User: What surface does this nanobody cover on its target, a DUF370 domain-containing protein from Thermaerobacter?

Target: MFLHIGSDAILPCREIVAILDAELLRHSQAVRDLVALQQLEKRVTDLSGGQPRSIVVADRGIFLSPISVLTLRRRGNVLLTEGTAPAR

Starting nanobody: EVQLVESGGGLVQPGGSLRLSCAASGSTFSEYLVAWYRQAPGKGRELVAGITNSGATAYADSVKGRFTISRDNAKNTLYLQMNSLRPEDTAVYYCAFREFRGTLVSNPLYWGQGTLVTVSS

Predicted complex (target, then binder):
């Protein structure tokens, strides 16, 4: 199972730890610390052109996605549904 | 313009210790991610340690347990305590800081001029 998270980026769903709202970069010290420290280790990929809508936390690092949390969660949920078509 | 000035480098024997300092001028040091990088001759610049404005830290695997990063926001100063030094720690050490503006990834990284650390017998 793979999730498209923006541009050409695709992640295995099992590697995704969390999908966070990008507003947390403004309001959560814990999220700012997480992203900042991952940046020092060159483990942050910006897919959003500097305007992220979500933060995808994965085993290999952090991805700043232009796609909203709601949309990414719906995409993940559709991929995991029990045979229901995506048009749902 | 932000200016960063490193000090505390020198010649030290293997197993010895040094403490590096980085003085920052010109703004809101307390709101920035700050870090030490190093560059050995003929190699690229690599992360040594970083510290956030809240005090969260990260270290390169090669220095974990031997080096300690800290900051004094009242003095706009970044520190690196280096213990159990090894010859492979020989490098020019740079302090750097990164502003957070809107998005975290678009902000420039500002560099100091560097301080030489030589570890040899």
């Amino acid at each position: 199972m793979f999730l498209h998270i923006g541009s050409d980026a695709i992640l295995p769903c099992r590697e995704i730890v969390a999908i966070l709202d990008a507003e947390l970069l403004r309001h959560s010290q814990a999220v700012r610390d997480l992203v900042a420290l991952q940046q020092l280790e060159k483990r942050v990929t910006d897919l959003s052109g500097g305007q992220p809508r979500s933060i995808v936390v994965a085993d290999r690092g952090i991805f700043l996605s232009p796609i909203s949390v709601l949309t990414l969660r719906r995409r993940g949920n559709v991929l995991l549904t029990e045979g229901t078509a995506p048009a749902r | 313009e932000v200016q960063l000035v490193e000090s505390g480098g020198g010649l030290v024997q293997p197993g010895g210790s040094l403490r590096l300092s980085c003085a920052a001028s010109g703004s809101t040091f307390s709101e920035y991610l700050v870090a030490w990088y190093r560059q050995a001759p003929g190699k690229g610049r690599e992360l040594v340690a970083g510290i956030t404005n809240s005090g969260a830290t990260a270290y390169a695997d090669s220095v974990k347990g031997r080096f300690t990063i800290s900051r004094d926001n009242a003095k706009n100063t970044l520190y690196l305590q280096m213990n159990s030094l090894r010859p492979e720690d020989t490098a020019v050490y740079y302090c750097a800081f990164r502003e957070f503006r809107g998005t975290l990834v678009s902000n420039p990284l500002y560099w100091g001029q560097g301080t030489l650390v030589t570890v040899s017998s």

Expert: It covers a mostly helical stretch, where the target's nonpolar Val35, Ala36, Leu37 and Leu40 lie among polar Gln29, Asp33, Gln39 and Glu41, plus nearby strand and loop residues. Numbering is sequential along each chain, not by an antibody scheme. All structures and binding effects here are computed rather than measured, and may be mistaken.

User: What does the binder replacement Val105Phe do in CDR3?

Expert: Predicted binding is about unchanged. Valine rests against the target's Asp46 and Leu64, and phenylalanine against Val35 and Gln39, apparently an even trade.

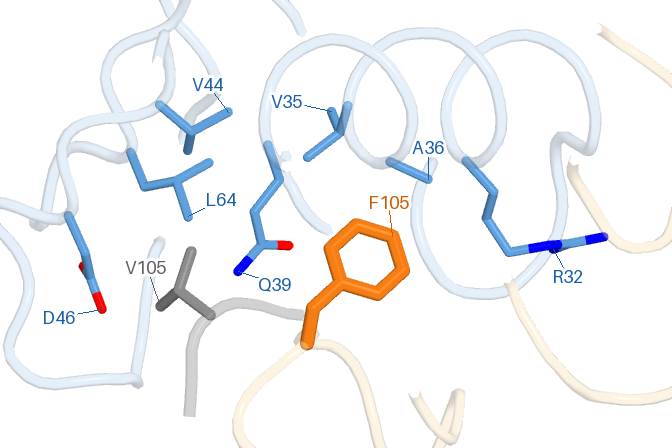
Val105Phe near target Val35, Gln39, Asp46 and Leu64, with the old side chain gray, the new orange and the target blue. In every panel, a dashed line is a polar contact in that particular model; a bond that most other predictions lack is treated as absent in the text.

User: And Ser54Phe, in CDR2?

Expert: The modelled interaction gets weaker. Serine touches the target's Gln29 and hydrogen-bonds to Asp33. Phenylalanine cannot make that bond, a plausible cause, though the variant has no reliable pose.

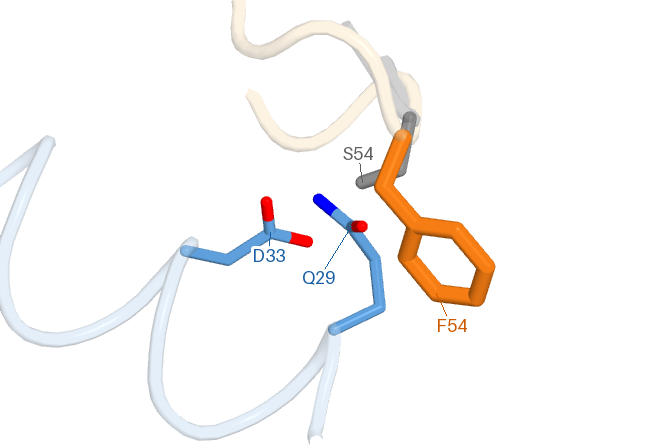
Ser54Phe beside target Gln29 and Asp33.

User: What about Gly50Asp, also in CDR2?

Expert: It is far less likely to bind, by the model. Glycine only grazes the target's Leu37 and Leu40. Aspartate's placement is uncertain, but burying a charge beside leucines would be costly.

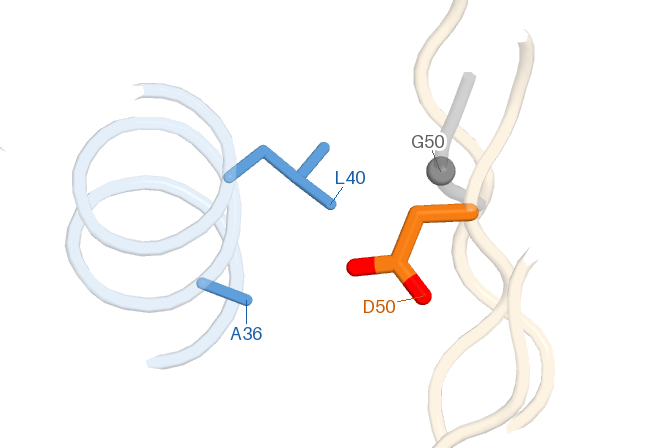
Gly50Asp near target Ala36 and Leu40.

User: And Gly50Phe?

Expert: This is predicted to bind more weakly, again without a dependable pose. Even a nonpolar side chain loses beside those leucines, suggesting that space is tight.

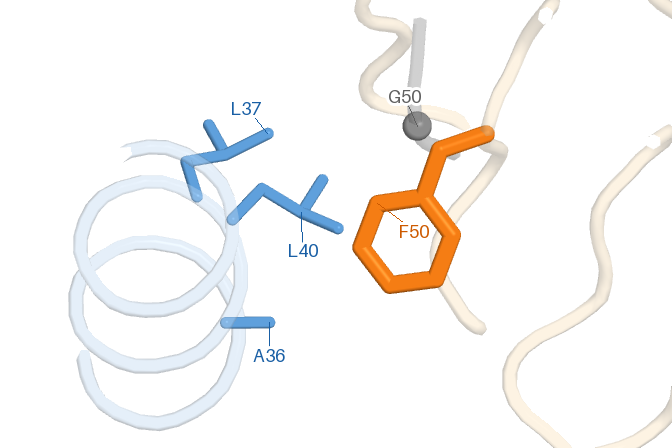
Gly50Phe near target Ala36, Leu37 and Leu40.

User: How does Thr52His fare?

Expert: It is expected to reduce affinity sharply. In CDR2, threonine hydrogen-bonds to the target's Asp33 and nestles against Leu37. The model cannot settle on a complex with histidine, whose ring may be too large.

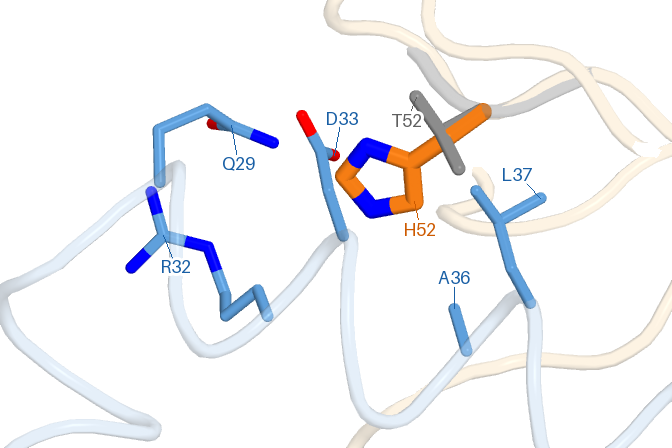
Thr52His, laid onto the earlier pose, near target Asp33 and Leu37.

User: What about Ser54Ala+Thr57Gly+Arg98Trp, spanning CDR2 and CDR3?

Expert: The combination is inferior by the score, and its pose is uncertain. Alanine lacks the hydroxyl that bonds to the target's Asp33, while Thr57 and Arg98 only skim Leu37 and Gln39, respectively. No replacement can be singled out.

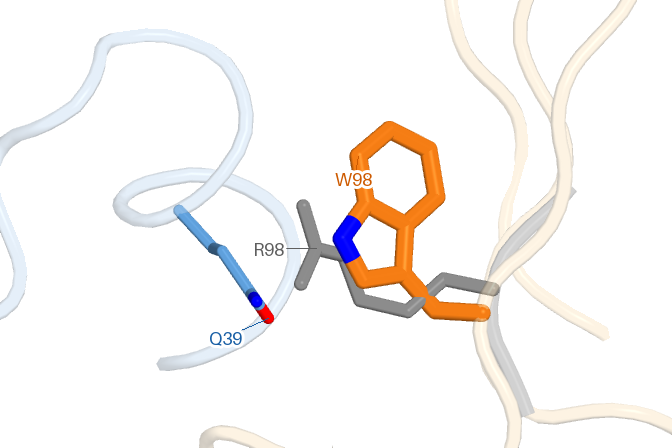
Arg98Trp beside target Gln39.

User: And Arg98Ile alone?

Expert: The modelled interaction holds about steady. Isoleucine gains packing on the target's Leu40, but the binder's Leu104 loses its backbone hydrogen bond to Gln39, perhaps cancelling the gain.

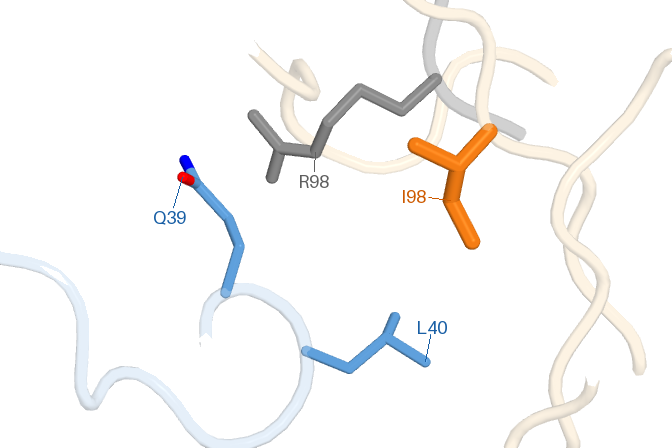
Arg98Ile near target Gln39 and Leu40.

User: What does Leu33Thr do in CDR1?

Expert: It is predicted to bind more tightly and becomes the baseline. Both side chains contact the target's Ala36 and Leu40, while the binder's Leu104 gains packing on Gln39. The smaller threonine may let the surfaces settle together, though the contacts offer little explanation.

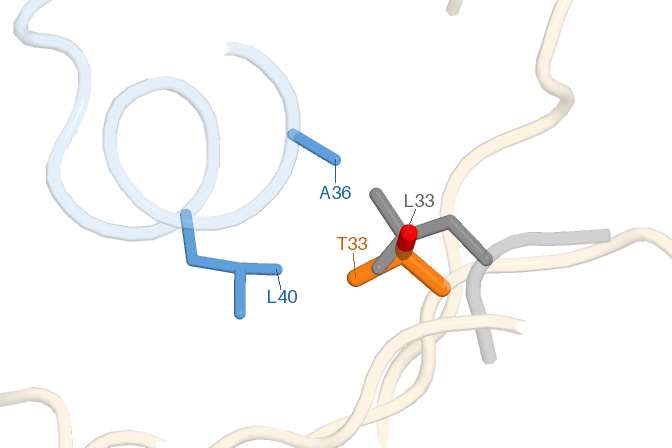
Leu33Thr against target Ala36 and Leu40.

User: How about Asn53Ser+Leu104Pro on that baseline?

Expert: Expected affinity hardly moves, so the baseline stays. Either residue at 53 only brushes the target's Gln29 here. Proline keeps leucine's contact with Val35 but loses Leu64 and Gln39, including the backbone bond, so those contacts seem dispensable.

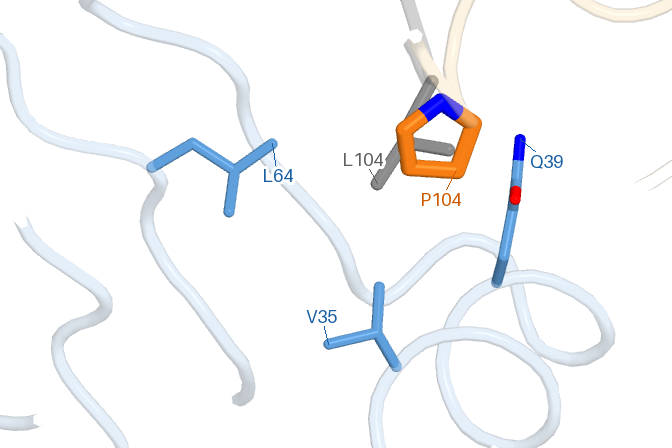
Leu104Pro near target Val35, Gln39 and Leu64.

User: And Arg98Met+Leu109Glu, both in CDR3?

Expert: The pair is superior by the score and is carried forward. Methionine gives up arginine's hydrogen bond to the target's Gln39 backbone, but lies against Ala36, Gln39 and Leu40, a good setting for a flexible nonpolar chain. The binder's Thr103 gains contact with Leu25, Val105 replaces Leu104 against Gln39, and Asn107 hydrogen-bonds to Gln39. Position 109 makes no lasting contact either way, but its share is unresolved.

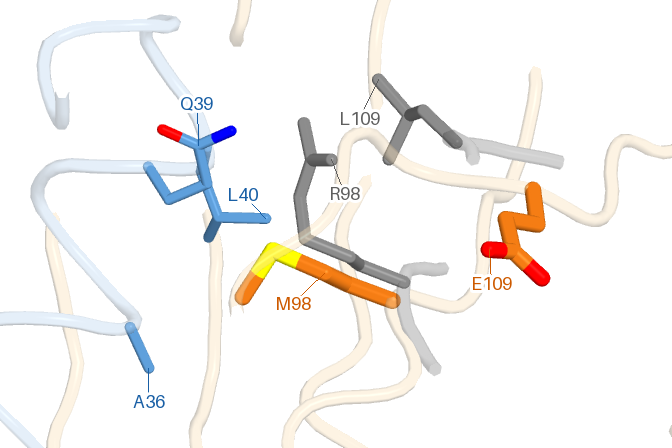
Arg98Met+Leu109Glu, with target Ala36, Gln39 and Leu40.

User: What about Ser106Phe?

Expert: It is about as likely to bind, by the model, and is not kept. Serine's backbone hydrogen bond to the target's Gln39 fades to a glancing contact, and the binder's Phe100 leaves Val35, at little apparent cost.

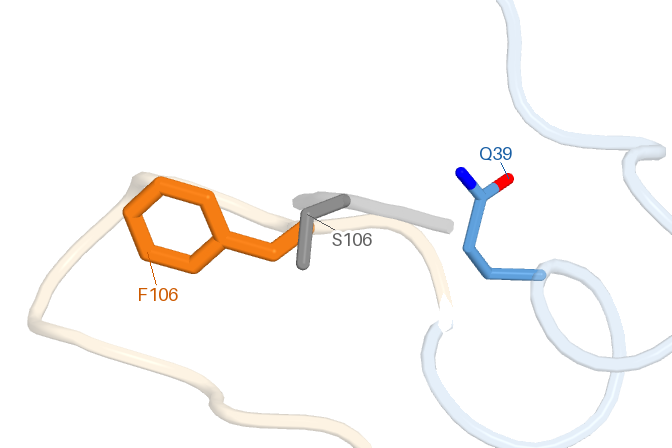
Ser106Phe beside target Gln39.

User: And Ala35Trp+Gly50Met+Thr103Ala?

Expert: The modelled interaction gets much weaker, with no trustworthy pose. The binder's Ala35 and Gly50 both face the target's Leu40, so enlarging them may cause crowding. Trimming Thr103 could also sacrifice packing on Leu25 and Pro52.

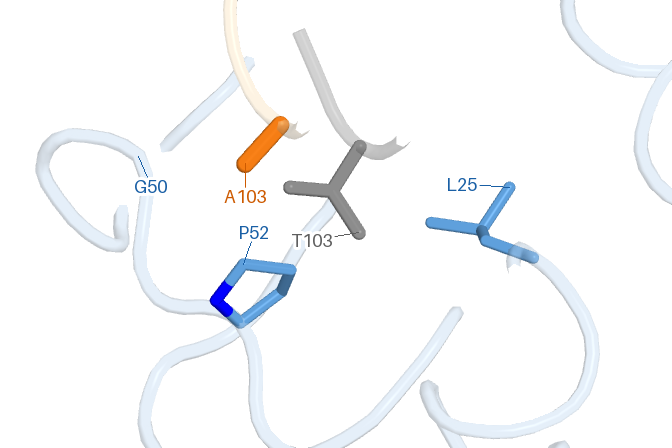
Thr103Ala, laid onto the earlier pose, near target Leu25, Gly50 and Pro52.

User: How does Gly50Ser+Ser54Asn do?

Expert: It is predicted to bind far more weakly, and cannot be placed reliably. Even serine may crowd the target's Leu37 and Leu40, or asparagine may miss Ser54's bond to Asp33. This trial cannot separate the two.

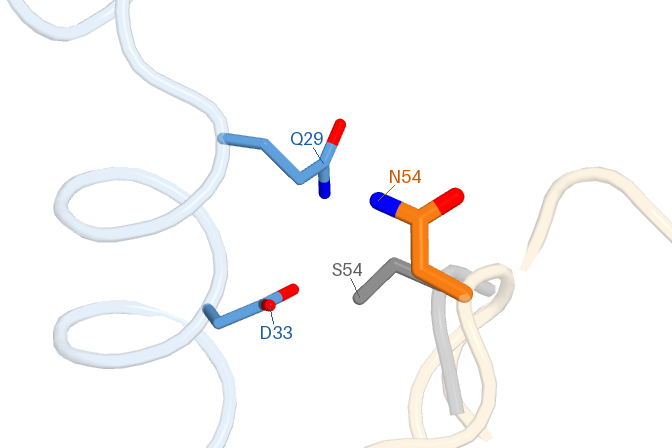
Ser54Asn, laid onto the earlier pose, beside target Gln29 and Asp33.

User: What about Asn53Asp+Gly102Ser?

Expert: Predicted affinity stays level, and so the baseline stands. Position 53 loses a hydrogen bond to the target's Gln29 and puts a negative charge near Asp33, while 102 loses a faint touch on Leu25. The contacts do not explain why this is tolerated.

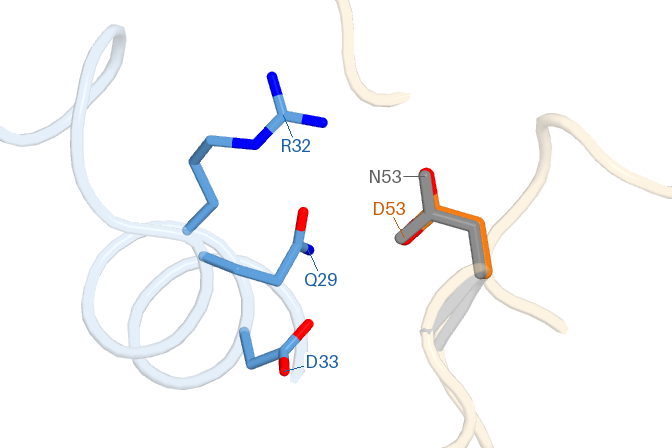
Asn53Asp near target Gln29, Arg32 and Asp33.

User: And Gly102Ser+Val105Ser?

Expert: This is expected to reduce affinity. Ser105 swaps valine's packing on the target's Val35, Gln39 and Val44 for a backbone hydrogen bond to Gln39, and the binder's Asn107 loses its bond there. Ser102, again without steady contact, was tolerated in the previous pair, so the lost nonpolar packing is the likelier cause.

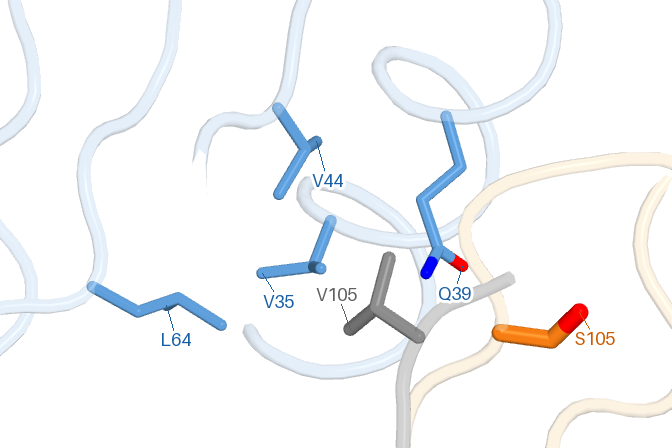
Val105Ser near target Val35, Gln39 and Val44.

User: What does Ala58Lys+Met98Gln+Leu104Arg do?

Expert: It is expected to enhance affinity and becomes the baseline. Lys58 keeps alanine's contact with the target's Leu37 and adds a salt bridge to Glu41. Gln98 still packs on Ala36 and Leu40, and hydrogen-bonds to the Ala36 backbone. Arg104 bonds to the Gly49 backbone, where leucine had no steady partner.

Elsewhere, the backbones of the binder's Phe100 and Gly102 bond to Arg32 and Thr103 reaches Arg26, while Thr33 leaves Ala36. The added polar pairings plausibly help, but the credit belongs to the whole set.

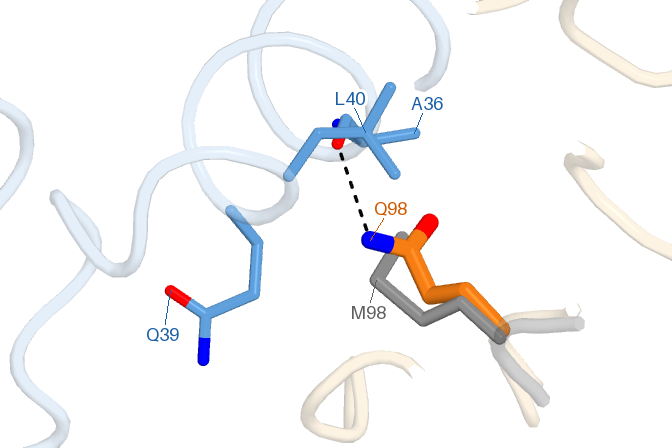
Met98Gln near target Ala36, Gln39 and Leu40.

User: And Thr57Ile+Gly102Trp+Arg104Asn?

Expert: The design is less likely to bind, by the model. Trp102 leans on the target's Leu25 and Arg26, which the binder's Thr103 loses, and both backbone bonds to Arg32 disappear. Asn104 drops the Gly49 bond, and position 57 still only grazes Leu37. The new packing seems not to repay the lost bonds.

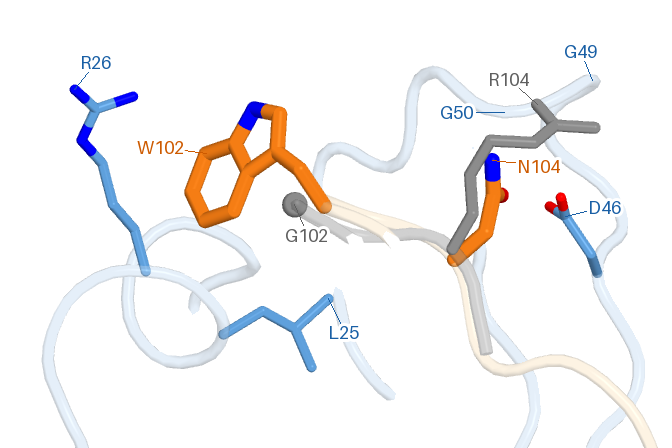
Gly102Trp+Arg104Asn near target Leu25, Arg26, Asp46 and Gly49.

User: How about Ala56Arg+Val105Thr+Pro108Phe?

Expert: It is far inferior by the score. Arg56 adds the target's Leu37 to its Asp33 contact and Phe108 packs on Leu40, but Thr105 loses valine's hold on Val35, Gln39 and Val44. The binder's Ala35 also leaves Leu40, and the Gln98–Ala36 and Phe100–Arg32 hydrogen bonds break. Added bulk and polarity at 105 could both contribute.

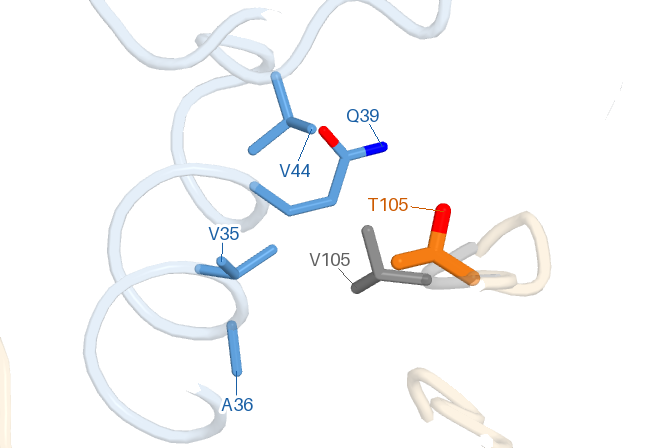
Val105Thr near target Val35, Gln39 and Val44.

User: And Gly50Glu+Phe100Pro?

Expert: Predicted binding is much weaker, with no convincing pose. Glutamate would put a charge beside the target's Leu37 and Leu40. Proline removes the ring that covers Arg32, Val35 and Ala36, and may reshape the backbone that bonds to Arg32. Either could be responsible.

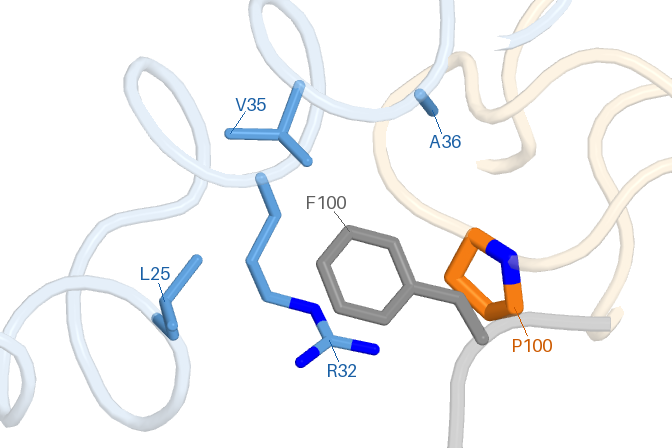
Phe100Pro, laid onto the earlier pose, near target Arg32, Val35 and Ala36.

User: Which design is best overall?

Expert: The one carrying Leu33Thr+Ala58Lys+Arg98Gln+Leu104Arg+Leu109Glu is far superior to the start by the score, and its interface is modelled with confidence.

Final nanobody: EVQLVESGGGLVQPGGSLRLSCAASGSTFSEYTVAWYRQAPGKGRELVAGITNSGATKYADSVKGRFTISRDNAKNTLYLQMNSLRPEDTAVYYCAFQEFRGTRVSNPEYWGQGTLVTVSS

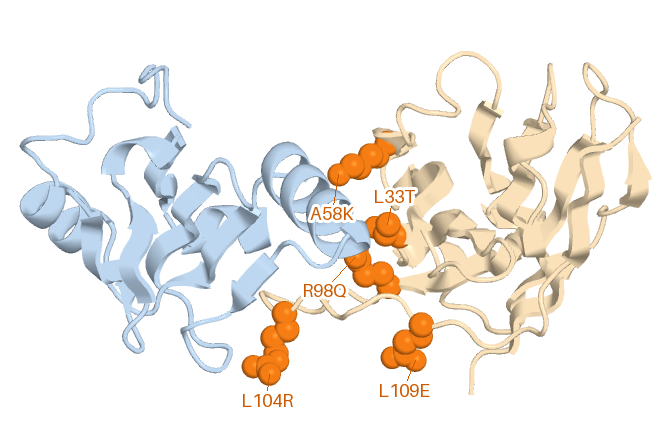
The final complex, with the target pale blue, the binder pale orange and side chains that differ from the start as orange spheres.

User: So what does this target want from a binder?

Expert: The predictions favor a close fit around the target's Ala36, Leu37 and Leu40, using the binder's small Thr33, Ala35 and Gly50, with Leu47 alongside. They favor compact hydroxyl side chains at binder positions 52 and 54 for the target's Asp33, and nonpolar ones at 100 and 105 over Val35.

The best model adds polar partners that were only tried together: the binder's Lys58 for Glu41, Gln98 for the Ala36 backbone and Arg104 for the Gly49 backbone. Its CDR3 backbone also bonds to the target's Arg32.

Binder positions 53 and 106 look more forgiving. The predictions argue against replacing the binder's Gly50 or putting rings at 52 or 54 and, more tentatively, against a polar residue at 105 or changes that break the bonds to the target's Arg32.